# Designing a minibinder against a bacterial putative pre-16S rRNA nuclease

Target nuclease: MRVLGIDYGERRIGVAISDPTGTFATPLPTLTRRRGKRPPMGALQALARDHGAIALIVGLPLAADGTETEWCAEVRRFGDRLGGSLELDVYYVDERMTSARAERVVRSLALPRRKREQKERVDAAAAALILQRWLDAGERRLR

Starting binder: QDLDSPESLKWFLRAAEILLPMFSGKEFEEVAKEIEEYAKEFENEEYRKKVREVVERHRAAQQQ

Modelled complex:
């Protein structure tokens, strides 16, 4: 049973997929948003279908005090739309701990290089960490 | 602000496990060096040793 992890950003969308047993997260190639302003829904739908995902795990970038920002509303609109189109359950994951640690470890590990290819790998790793945290918690695997 | 905790090590190792296979050759060595530099922030020598073990396992995989 595979689940698809998504780190929904303004310009880049990090994606990751679990193995069939739902134990390990593996990064997938990062998607970019074109200036057309719409998220690449078709590409995301294809990824979910091609990997046989049964659920979507979407990172939610809460404010430091735990409240939702305006961007969180956009993330929820995105996740609900994607989940609705795929008829999949969507689980929103608090990114505060994962995002801060992922960003410190991954962004600082992502080298002082500004090469596009390496930056996209870092984004994919961040998405994989978000998904891995959800898998490790074990609480929502059936939904 | 993470102290030397098992949870802090767990997430550091998870990040290394995910990141290292994504690079090869010179890029792998650059990432490995950065990971080991950040591991110095752990005061616990056993923690730093575990990080080195993960890096070495992935380096060996580069040879295969």
């Amino acid at each position: 049973m595979r689940v698809l992890g998504i780190d929904y950003g303004e310009r880049r969308i990090g994606v990751a997929i679990s193995d069939p047993t739902g134990t390990f997260a593996t990064p997938l190639p990062t998607l970019t948003r074109r200036r057309g302003k719409r998220p690449p829904m078709g590409a995301l739908q294809a990824l979910a279908r091609d990997h046989g995902a049964i659920a979507l795990i979407v990172g939610l970038p809460l404010a430091a005090d735990g409240t939702e920002t305006e961007w969180c509303a956009e993330v929820r609109r995105f996740g609900d739309r994607l989940g609705g189109s795929l008829e999949l359950d969507v689980y929103y994951v608090d990114e505060r701990m994962t995002s801060a640690r992922a960003e410190r470890v991954v962004r600082s590990l992502a080298l002082p290089r500004r090469k596009r290819e390496q930056k996209e790998r870092v984004d994919a790793a961040a998405a994989a960490l978000i998904l891995q945290r959800w898998l490790d918690a074990g609480e929502r695997r059936l939904r | 602000q993470d102290l030397d905790s098992p949870e802090s090590l767990k997430w550091f190792l998870r990040a290394a496990e995910i990141l290292l296979p994504m690079f090869s050759g010179k890029e792998f060595e650059e990432v490995a060096k950065e990971i080991e530099e950040y591991a110095k922030e752990f005061e616990n020598e056993e923690y730093r040793k575990k990080v080195r073990e993960v890096v070495e396992r992935h380096r060996a995989a580069q040879q295969q």

Every structure and outcome described here was computed, so the effects are plausible predictions that no experiment has checked.

## The binder's first two helices

The first variant changed binder glutamate 7 to glutamine, lysine 10 to phenylalanine and alanine 15 to serine in helix 1, and glutamate 34 to lysine in helix 2. Their original partners were unknown, because the starting binder could not be placed reliably on the target. The variant ranked about level with the start. Its placement was also uncertain, and the start remained the parent sequence.

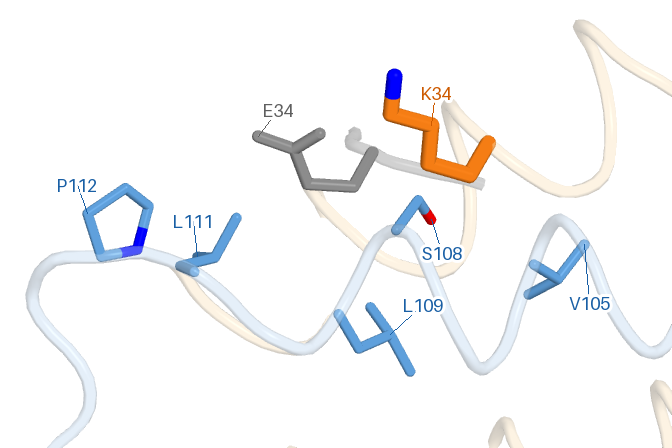
Glutamate 34 to lysine, with the old side chain gray, the new one orange, and target residues including Val105 and Leu109 blue. Throughout, dashed lines are the polar contacts of just the one model drawn; the description keeps to bonds found in a majority of the models.

Tryptophan 11 to threonine shrank a helix 1 residue with no established partners. The modelled interaction was essentially unchanged, and the parent sequence stayed. With neither version convincingly docked, this said little about the ring's value.

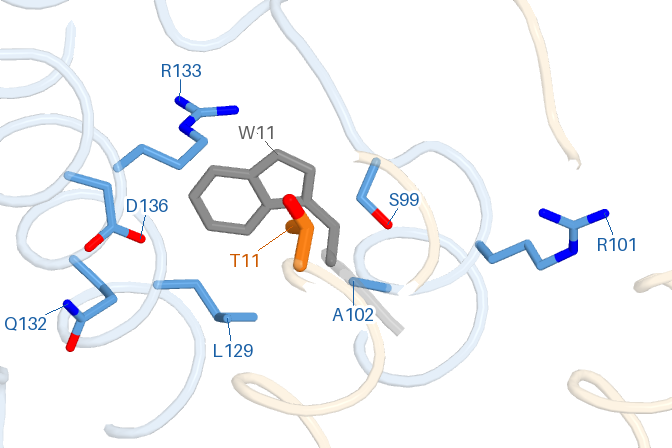
Tryptophan 11 to threonine, with target Ser99, Leu129, Gln132 and Arg133.

Methionine 22 to glutamine in helix 1 came with lysine 33 to alanine in helix 2, again without known original contacts. The calculation had no real preference, and neither change was kept. Gln22 lay against target Pro27 and Arg121 to no evident benefit, while Ala33 found no lasting partner.

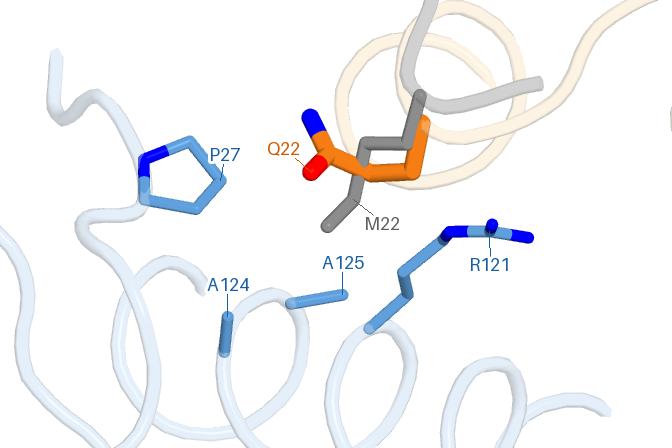
Methionine 22 to glutamine, with target Pro27 and Arg121.

Serine 8 to glutamate in helix 1 was paired with glutamate 34 to valine in helix 2. Neither original residue had a defined partner. This variant ranked far higher and became the parent sequence. Glu8 rested on target Ser99, hydrogen-bonding to it through both side chain and backbone. It also bonded to the backbone of target Ala100 and Arg101 and formed a salt bridge with Arg101. Val34 settled against target Val105 and Leu109. A carboxylate suits the exposed backbone amides at the start of a helix, and valine suits a nonpolar patch, so either change or both may have anchored the binder.

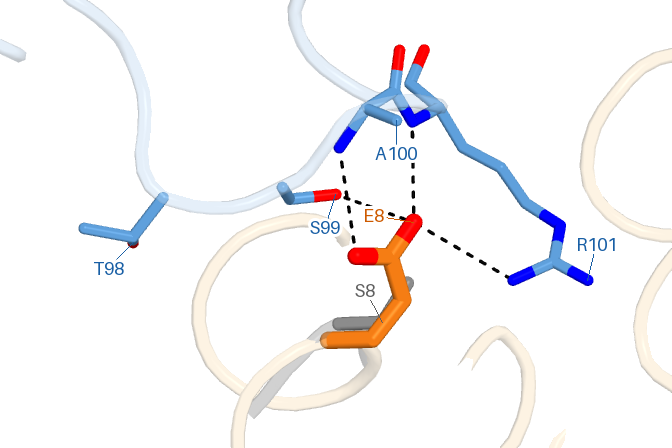
Serine 8 to glutamate, with target Ser99, Ala100 and Arg101.

## Around target Ser99, Arg101 and Asp136

Glutamate 8 to glutamine neutralized the residue bonded to target Ser99, Ala100 and Arg101, while phenylalanine 42 to leucine altered a loop residue leaning on Arg101. The modelled interaction became far weaker, and both were dropped. The binder no longer docked reliably. Glutamine probably accepts those hydrogen bonds less well than a carboxylate, although the missing ring could also have mattered.

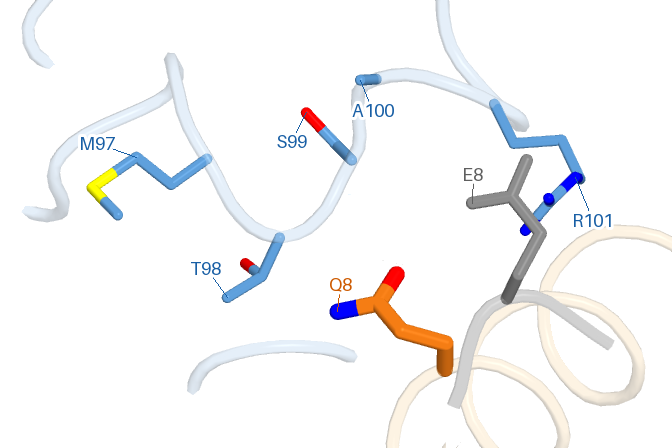
Glutamate 8 to glutamine, with target Ser99, Ala100 and Arg101.

The next variant combined glutamate 8 to aspartate, tryptophan 11 to leucine, valine 34 to alanine and tyrosine 38 to glutamate. Glu8 and Val34 had held the sites already described. Trp11 had contacted target Thr98, Gln132, Arg133 and Asp136, and Tyr38 in helix 2 had covered target Arg104 and Val105. The combination underperformed in silico and was set aside. Asp8 kept only the salt bridge to Arg101, Leu11 touched just Ser99, and Ala34 scarcely reached the target. Glu38 lay along target Arg101, Arg104 and Val105, pairing with Arg104. The shorter side chains at 8, 11 and 34 plausibly cost more than that pairing supplied.

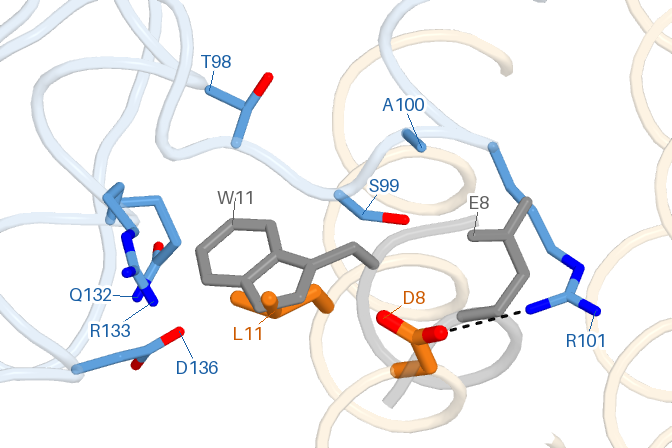
Tryptophan 11 to leucine and glutamate 8 to aspartate, with target Ser99, Arg101, Gln132 and Arg133.

Leucine 3 to isoleucine altered a loop residue whose backbone hydrogen-bonded to target Arg101. The ranking hardly moved, and leucine stayed. Ile3 made the same bond, as one might expect of a main-chain contact, and a new salt bridge from binder Asp2 to target Arg104 brought no clear advantage.

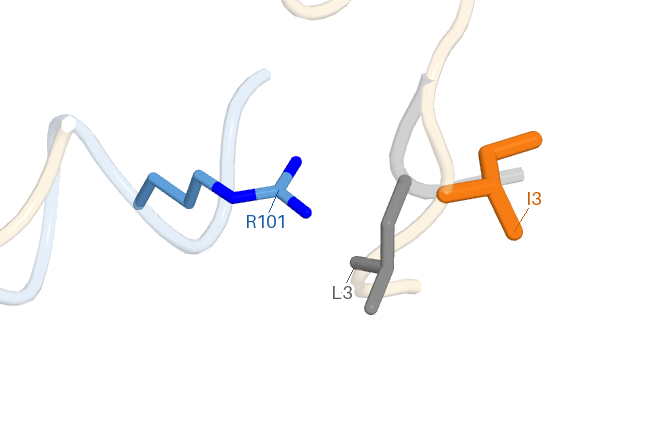
Leucine 3 to isoleucine, with target Arg101.

Arginine 14 to asparagine shortened a helix 1 residue that lay against target Gln132 and paired with Asp136. The variant performed much like the parent sequence in silico and was not adopted. Asn14 only grazed target Leu129 and Gln132, while binder Leu19 gained contact with target Val122. The salt bridge therefore seemed dispensable in this setting.

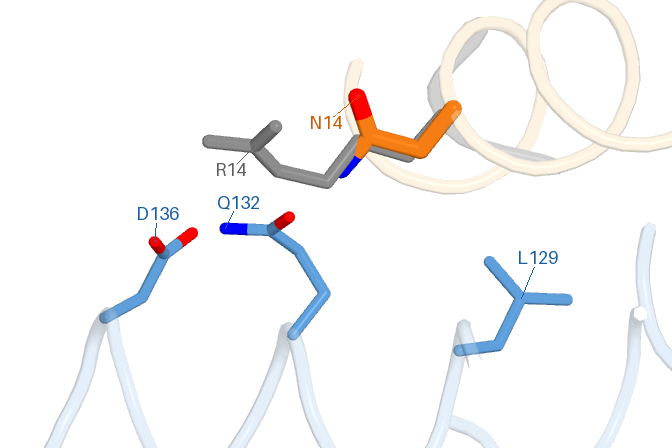
Arginine 14 to asparagine, with target Leu129, Gln132 and Asp136.

## Along the target helix from Arg101 to Leu109

Phenylalanine 23 to isoleucine came with glutamate 41 to histidine. Phe23, in a loop, had rested on target Gln118 and Arg121. Glu41, in helix 2, had formed salt bridges with target Arg101 and Arg104 and bonded to Arg101 through its backbone. The calculation disfavored the pair, which was discarded. Ile23 merely brushed Arg121, His41 had no stable partner, and binder Glu8 lost its bonds to the target backbone. Reduced packing and a disturbed network around Arg101 were both possible causes.

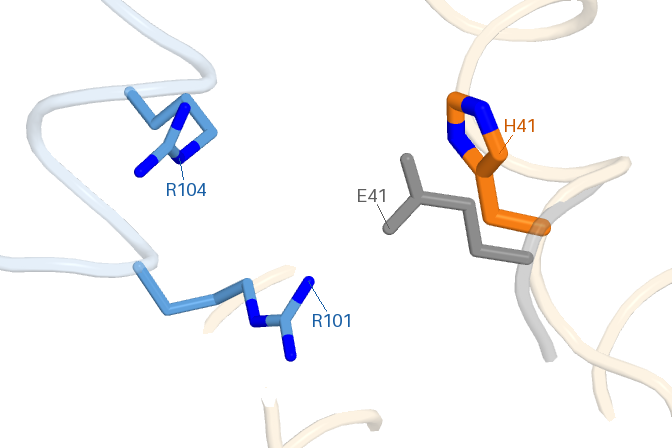
Glutamate 41 to histidine, with target Arg101 and Arg104.

In helix 2, glutamate 27 to aspartate shortened a partner of target Gln118 and Arg121, and valine 34 to isoleucine enlarged the residue on target Val105 and Leu109. Predicted binding stayed about the same, so the parent sequence stood. Asp27 made only glancing contacts, Ile34 retained valine's partners, and binder Tyr38 gained a hydrogen bond to target Ser108. The nonpolar patch appeared to accept either branched side chain.

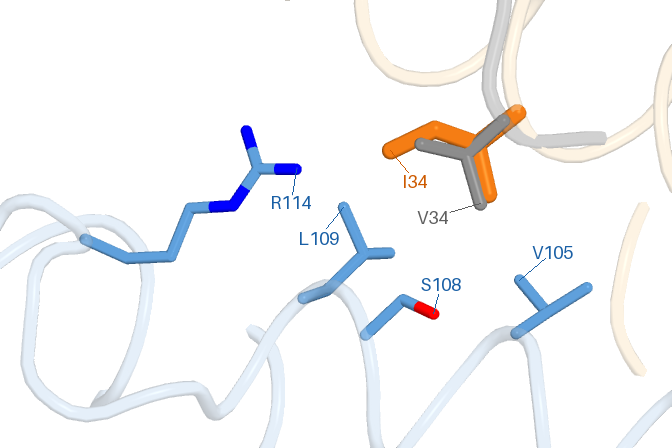
Valine 34 to isoleucine, with target Val105, Ser108 and Leu109.

Aspartate 4 to lysine reversed the charge of a loop residue salt-bridged to target Arg101. This variant was expected to be a weaker binder, and aspartate was retained. Lys4 made no persistent contact, suggesting that a positive charge was poorly suited to the neighborhood of that arginine.

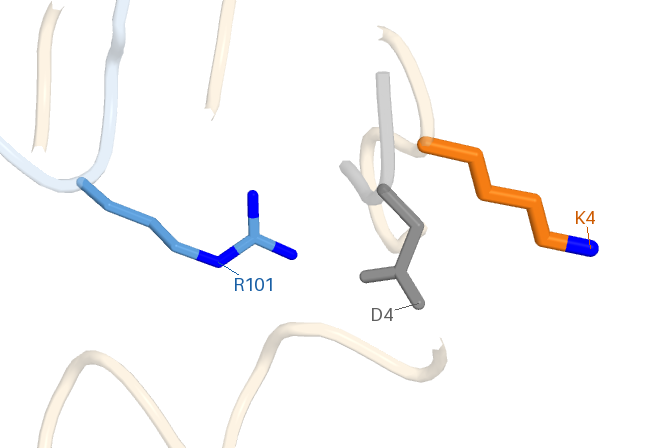
Aspartate 4 to lysine, with target Arg101.

Valine 31 to tyrosine enlarged a helix 2 residue touching target Leu109. It ranked lower and was not kept. Tyr31 still touched Leu109 and added a hydrogen bond to the backbone of target Val105. However, binder Glu8 lost its salt bridge, and binder Phe12 and Ile18 lost contact with target Ala102 and Ala125, respectively. The bulky ring probably disturbed the fit of helix 1.

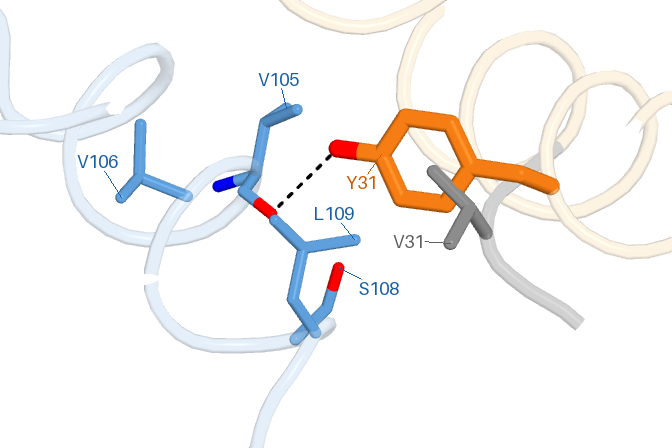
Valine 31 to tyrosine, with target Val105 and Leu109.

Tyrosine 38 to glutamate was then tested alone, replacing the ring over target Arg104 and Val105. The modelled interaction became far stronger, and this variant took over as the parent sequence. Glu38 preserved those contacts, reached target Arg101 and formed a salt bridge with Arg104, although binder Glu8 and Glu41 lost their salt bridges. Glutamate likely suited the site because its methylene groups could pack while its charge complemented the arginines. Its earlier appearance alongside changes at 8, 11 and 34 had concealed this benefit.

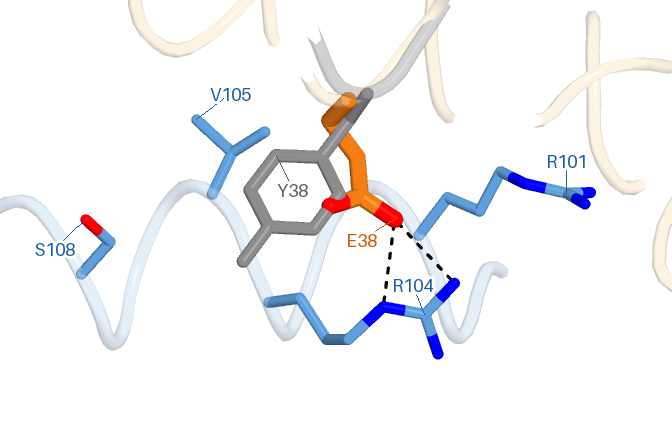
Tyrosine 38 to glutamate, with target Arg101, Arg104 and Val105.

Another variant joined glutamate 8 to aspartate, lysine 10 to leucine, glutamate 38 to lysine and glutamate 41 to glutamine. The glutamates had all contacted target Arg101, and Lys10 had paired with target Asp136. The calculation strongly disfavored the set, and it was dropped. Asp8 offered only a salt bridge to Arg101, Lys38 touched only target Val105, and Leu10 and Gln41 had no lasting partners. Binder Leu3 and Asp4 also let go of Arg101. Stripping negative charge from around the target's arginines probably contributed.

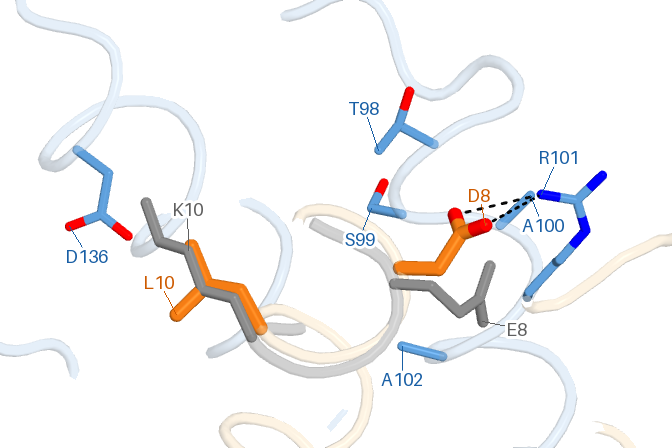
Glutamate 8 to aspartate and lysine 10 to leucine, with target Ser99, Arg101 and Asp136.

## The contact face of binder helix 1 and its neighbors

Phenylalanine 12 to leucine in helix 1 accompanied glutamate 37 to alanine in helix 2, plus glutamate 45 to proline and alanine 61 to lysine in helix 3. Only Phe12 had steadily touched the target, at Arg101, Ala102 and Val105. The variant outperformed the parent sequence in silico and replaced it. Leu12 touched just Arg101, and the other new residues stayed off the interface. Binder Glu38 added a salt bridge and a bond from its backbone to Arg101, while Trp11 moved from target Thr98 to Ser99 and the Glu8 backbone lost its bond to Ser99. The smaller leucine may have let Arg101 settle against Glu38, but the other changes could have acted through the fold or overall charge.

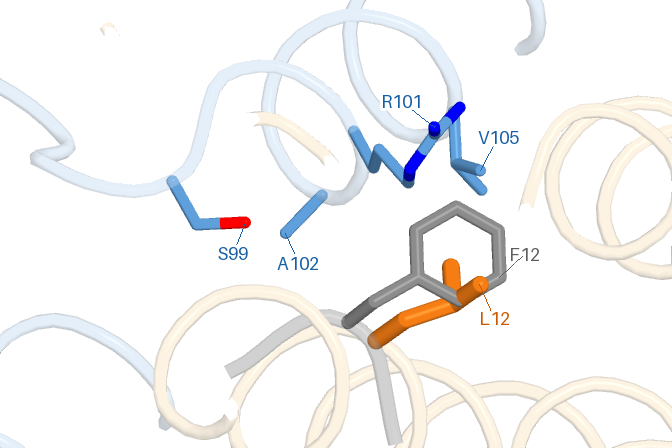
Phenylalanine 12 to leucine, with target Arg101, Ala102 and Val105.

Leucine 3 to isoleucine returned with leucine 19 to arginine, methionine 22 to leucine and glutamate 27 to isoleucine. The Leu3 backbone had bonded to target Arg101, and Leu19 in helix 1 had nestled against target Leu109 and Ala125. Met22 had touched target Pro27 and Arg121, and Glu27 had paired with Arg121. This variant ranked far lower and was discarded. No dependable placement remained. Putting arginine into a nonpolar site was a likely cause, though the changes near Arg121 could have contributed.

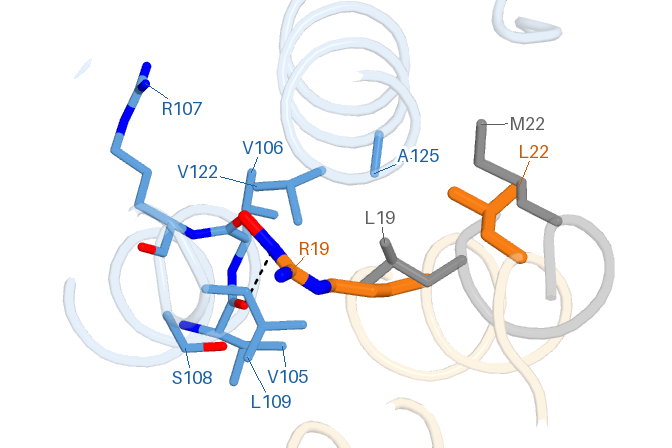
Leucine 19 to arginine and methionine 22 to leucine, with target Leu109, Val122 and Ala125.

Aspartate 4 to threonine, leucine 12 to asparagine, valine 31 to alanine and glutamate 41 to lysine were made together. Leu12 and the Glu41 backbone had engaged target Arg101, Asp4 had skimmed it, and Val31 had touched target Leu109. The variant was expected to be a much weaker binder and was not carried forward. The binder shifted, with Asn12 and Ala31 hardly reaching their partners and Thr4 and Lys41 holding none. Binder Glu8 also lost its bond to the backbone of target Ala100. Thinner nonpolar packing and added positive charge may both have loosened the fit.

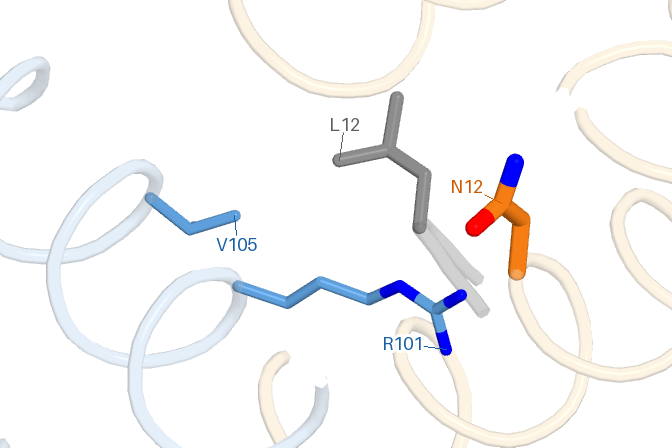
Leucine 12 to asparagine, with target Arg101 and Val105.

Leucine 12 to proline was combined with arginine 14 to glutamine, leucine 19 to alanine and glutamate 38 to methionine. Leu12 and Glu38 had met the target around Arg101, Arg14 at Gln132 and Asp136, and Leu19 at Leu109 and Ala125. The modelled interaction weakened greatly, so the parent sequence stayed. The binder could not be positioned with confidence, leaving no contacts to interpret. Proline may have distorted helix 1, compounding a smaller side chain at 19 and a lost charge at 38.

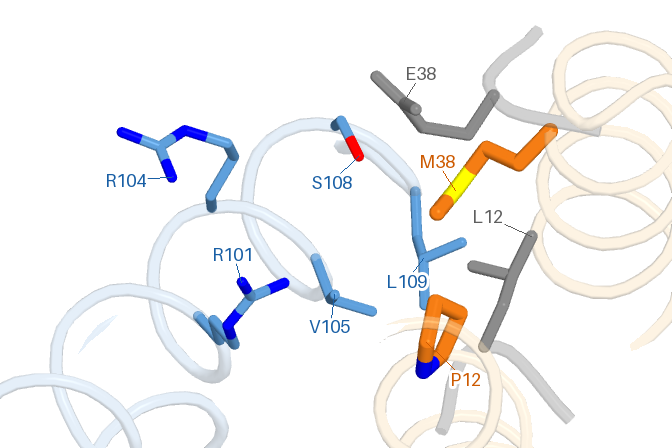
Glutamate 38 to methionine and leucine 12 to proline, with target Arg101, Arg104 and Val105.

Glutamine 1 to isoleucine and leucine 3 to lysine, in the opening loop, came with tryptophan 11 to tyrosine and glutamate 38 to phenylalanine. Gln1 had grazed target Ala100, and the Leu3 backbone had bonded to target Arg101. Trp11 had spanned target Ser99, Leu129, Gln132 and Arg133, while Glu38 had paired with Arg101 and Arg104. The variant underperformed by a wide margin in silico and was dropped. Ile1 had no stable contact, and Lys3 kept the backbone bond. Tyr11 hydrogen-bonded to target Asp136 but left Leu129 and Gln132, and Phe38 retained packing without the salt bridges. Losing that charge was a plausible cause, given the earlier advantage of glutamate over tyrosine there, although this variant did not isolate it.

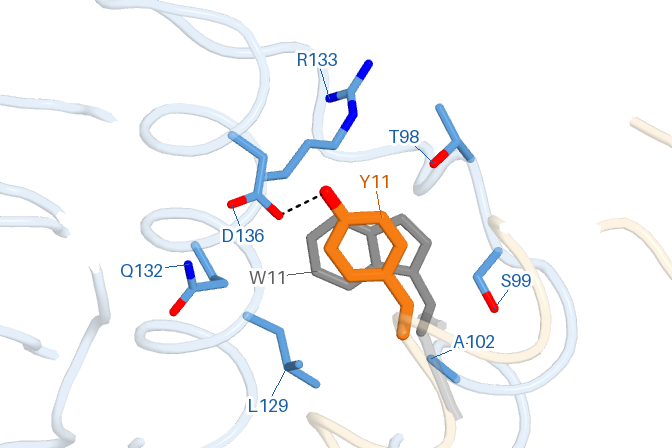
Tryptophan 11 to tyrosine, with target Ser99, Leu129, Arg133 and Asp136.

## The whole interface

The best design ranked far higher than the start. It carried serine 8 to glutamate, phenylalanine 12 to leucine, glutamate 34 to valine, glutamate 37 to alanine, tyrosine 38 to glutamate, glutamate 45 to proline and alanine 61 to lysine.

Final binder: QDLDSPEELKWLLRAAEILLPMFSGKEFEEVAKVIEAEAKEFENPEYRKKVREVVERHRAKQQQ

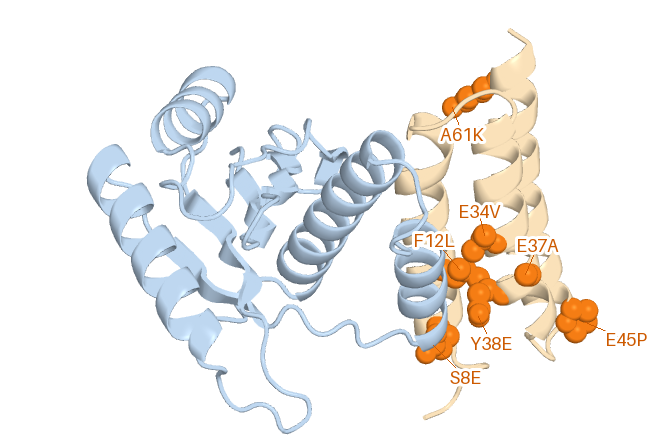
The final complex, with the target pale blue, the binder pale orange and side chains that differ from the start as orange spheres.

The predictions favored acidic side chains around target Arg101 and Arg104. Binder Glu38 had the clearest support, since its benefit appeared as a single change. Glu8 reached the backbone at the start of that target helix, which aspartate did not, and variants that replaced Asp4 or Glu41 ranked lower.

Beside this charged region, the calculation favored medium-sized nonpolar residues at binder positions 19, 31 and 34, which together with Ile35 covered target Val105 and Leu109. Binder Leu12 packed against target Arg101, Trp11 and Ile18 extended the interface over target Leu129, and Met22 and Phe23 met target Arg121, though their individual contributions were not established. Leu3 tolerated isoleucine, and Arg14 tolerated asparagine.

The predictions argued directly against lysine at position 4 and a bulky tyrosine at 31. Combined changes also suggested avoiding lysine at 38 or 41, charge at 19, proline within helix 1, and alanine in place of the larger nonpolar contacts.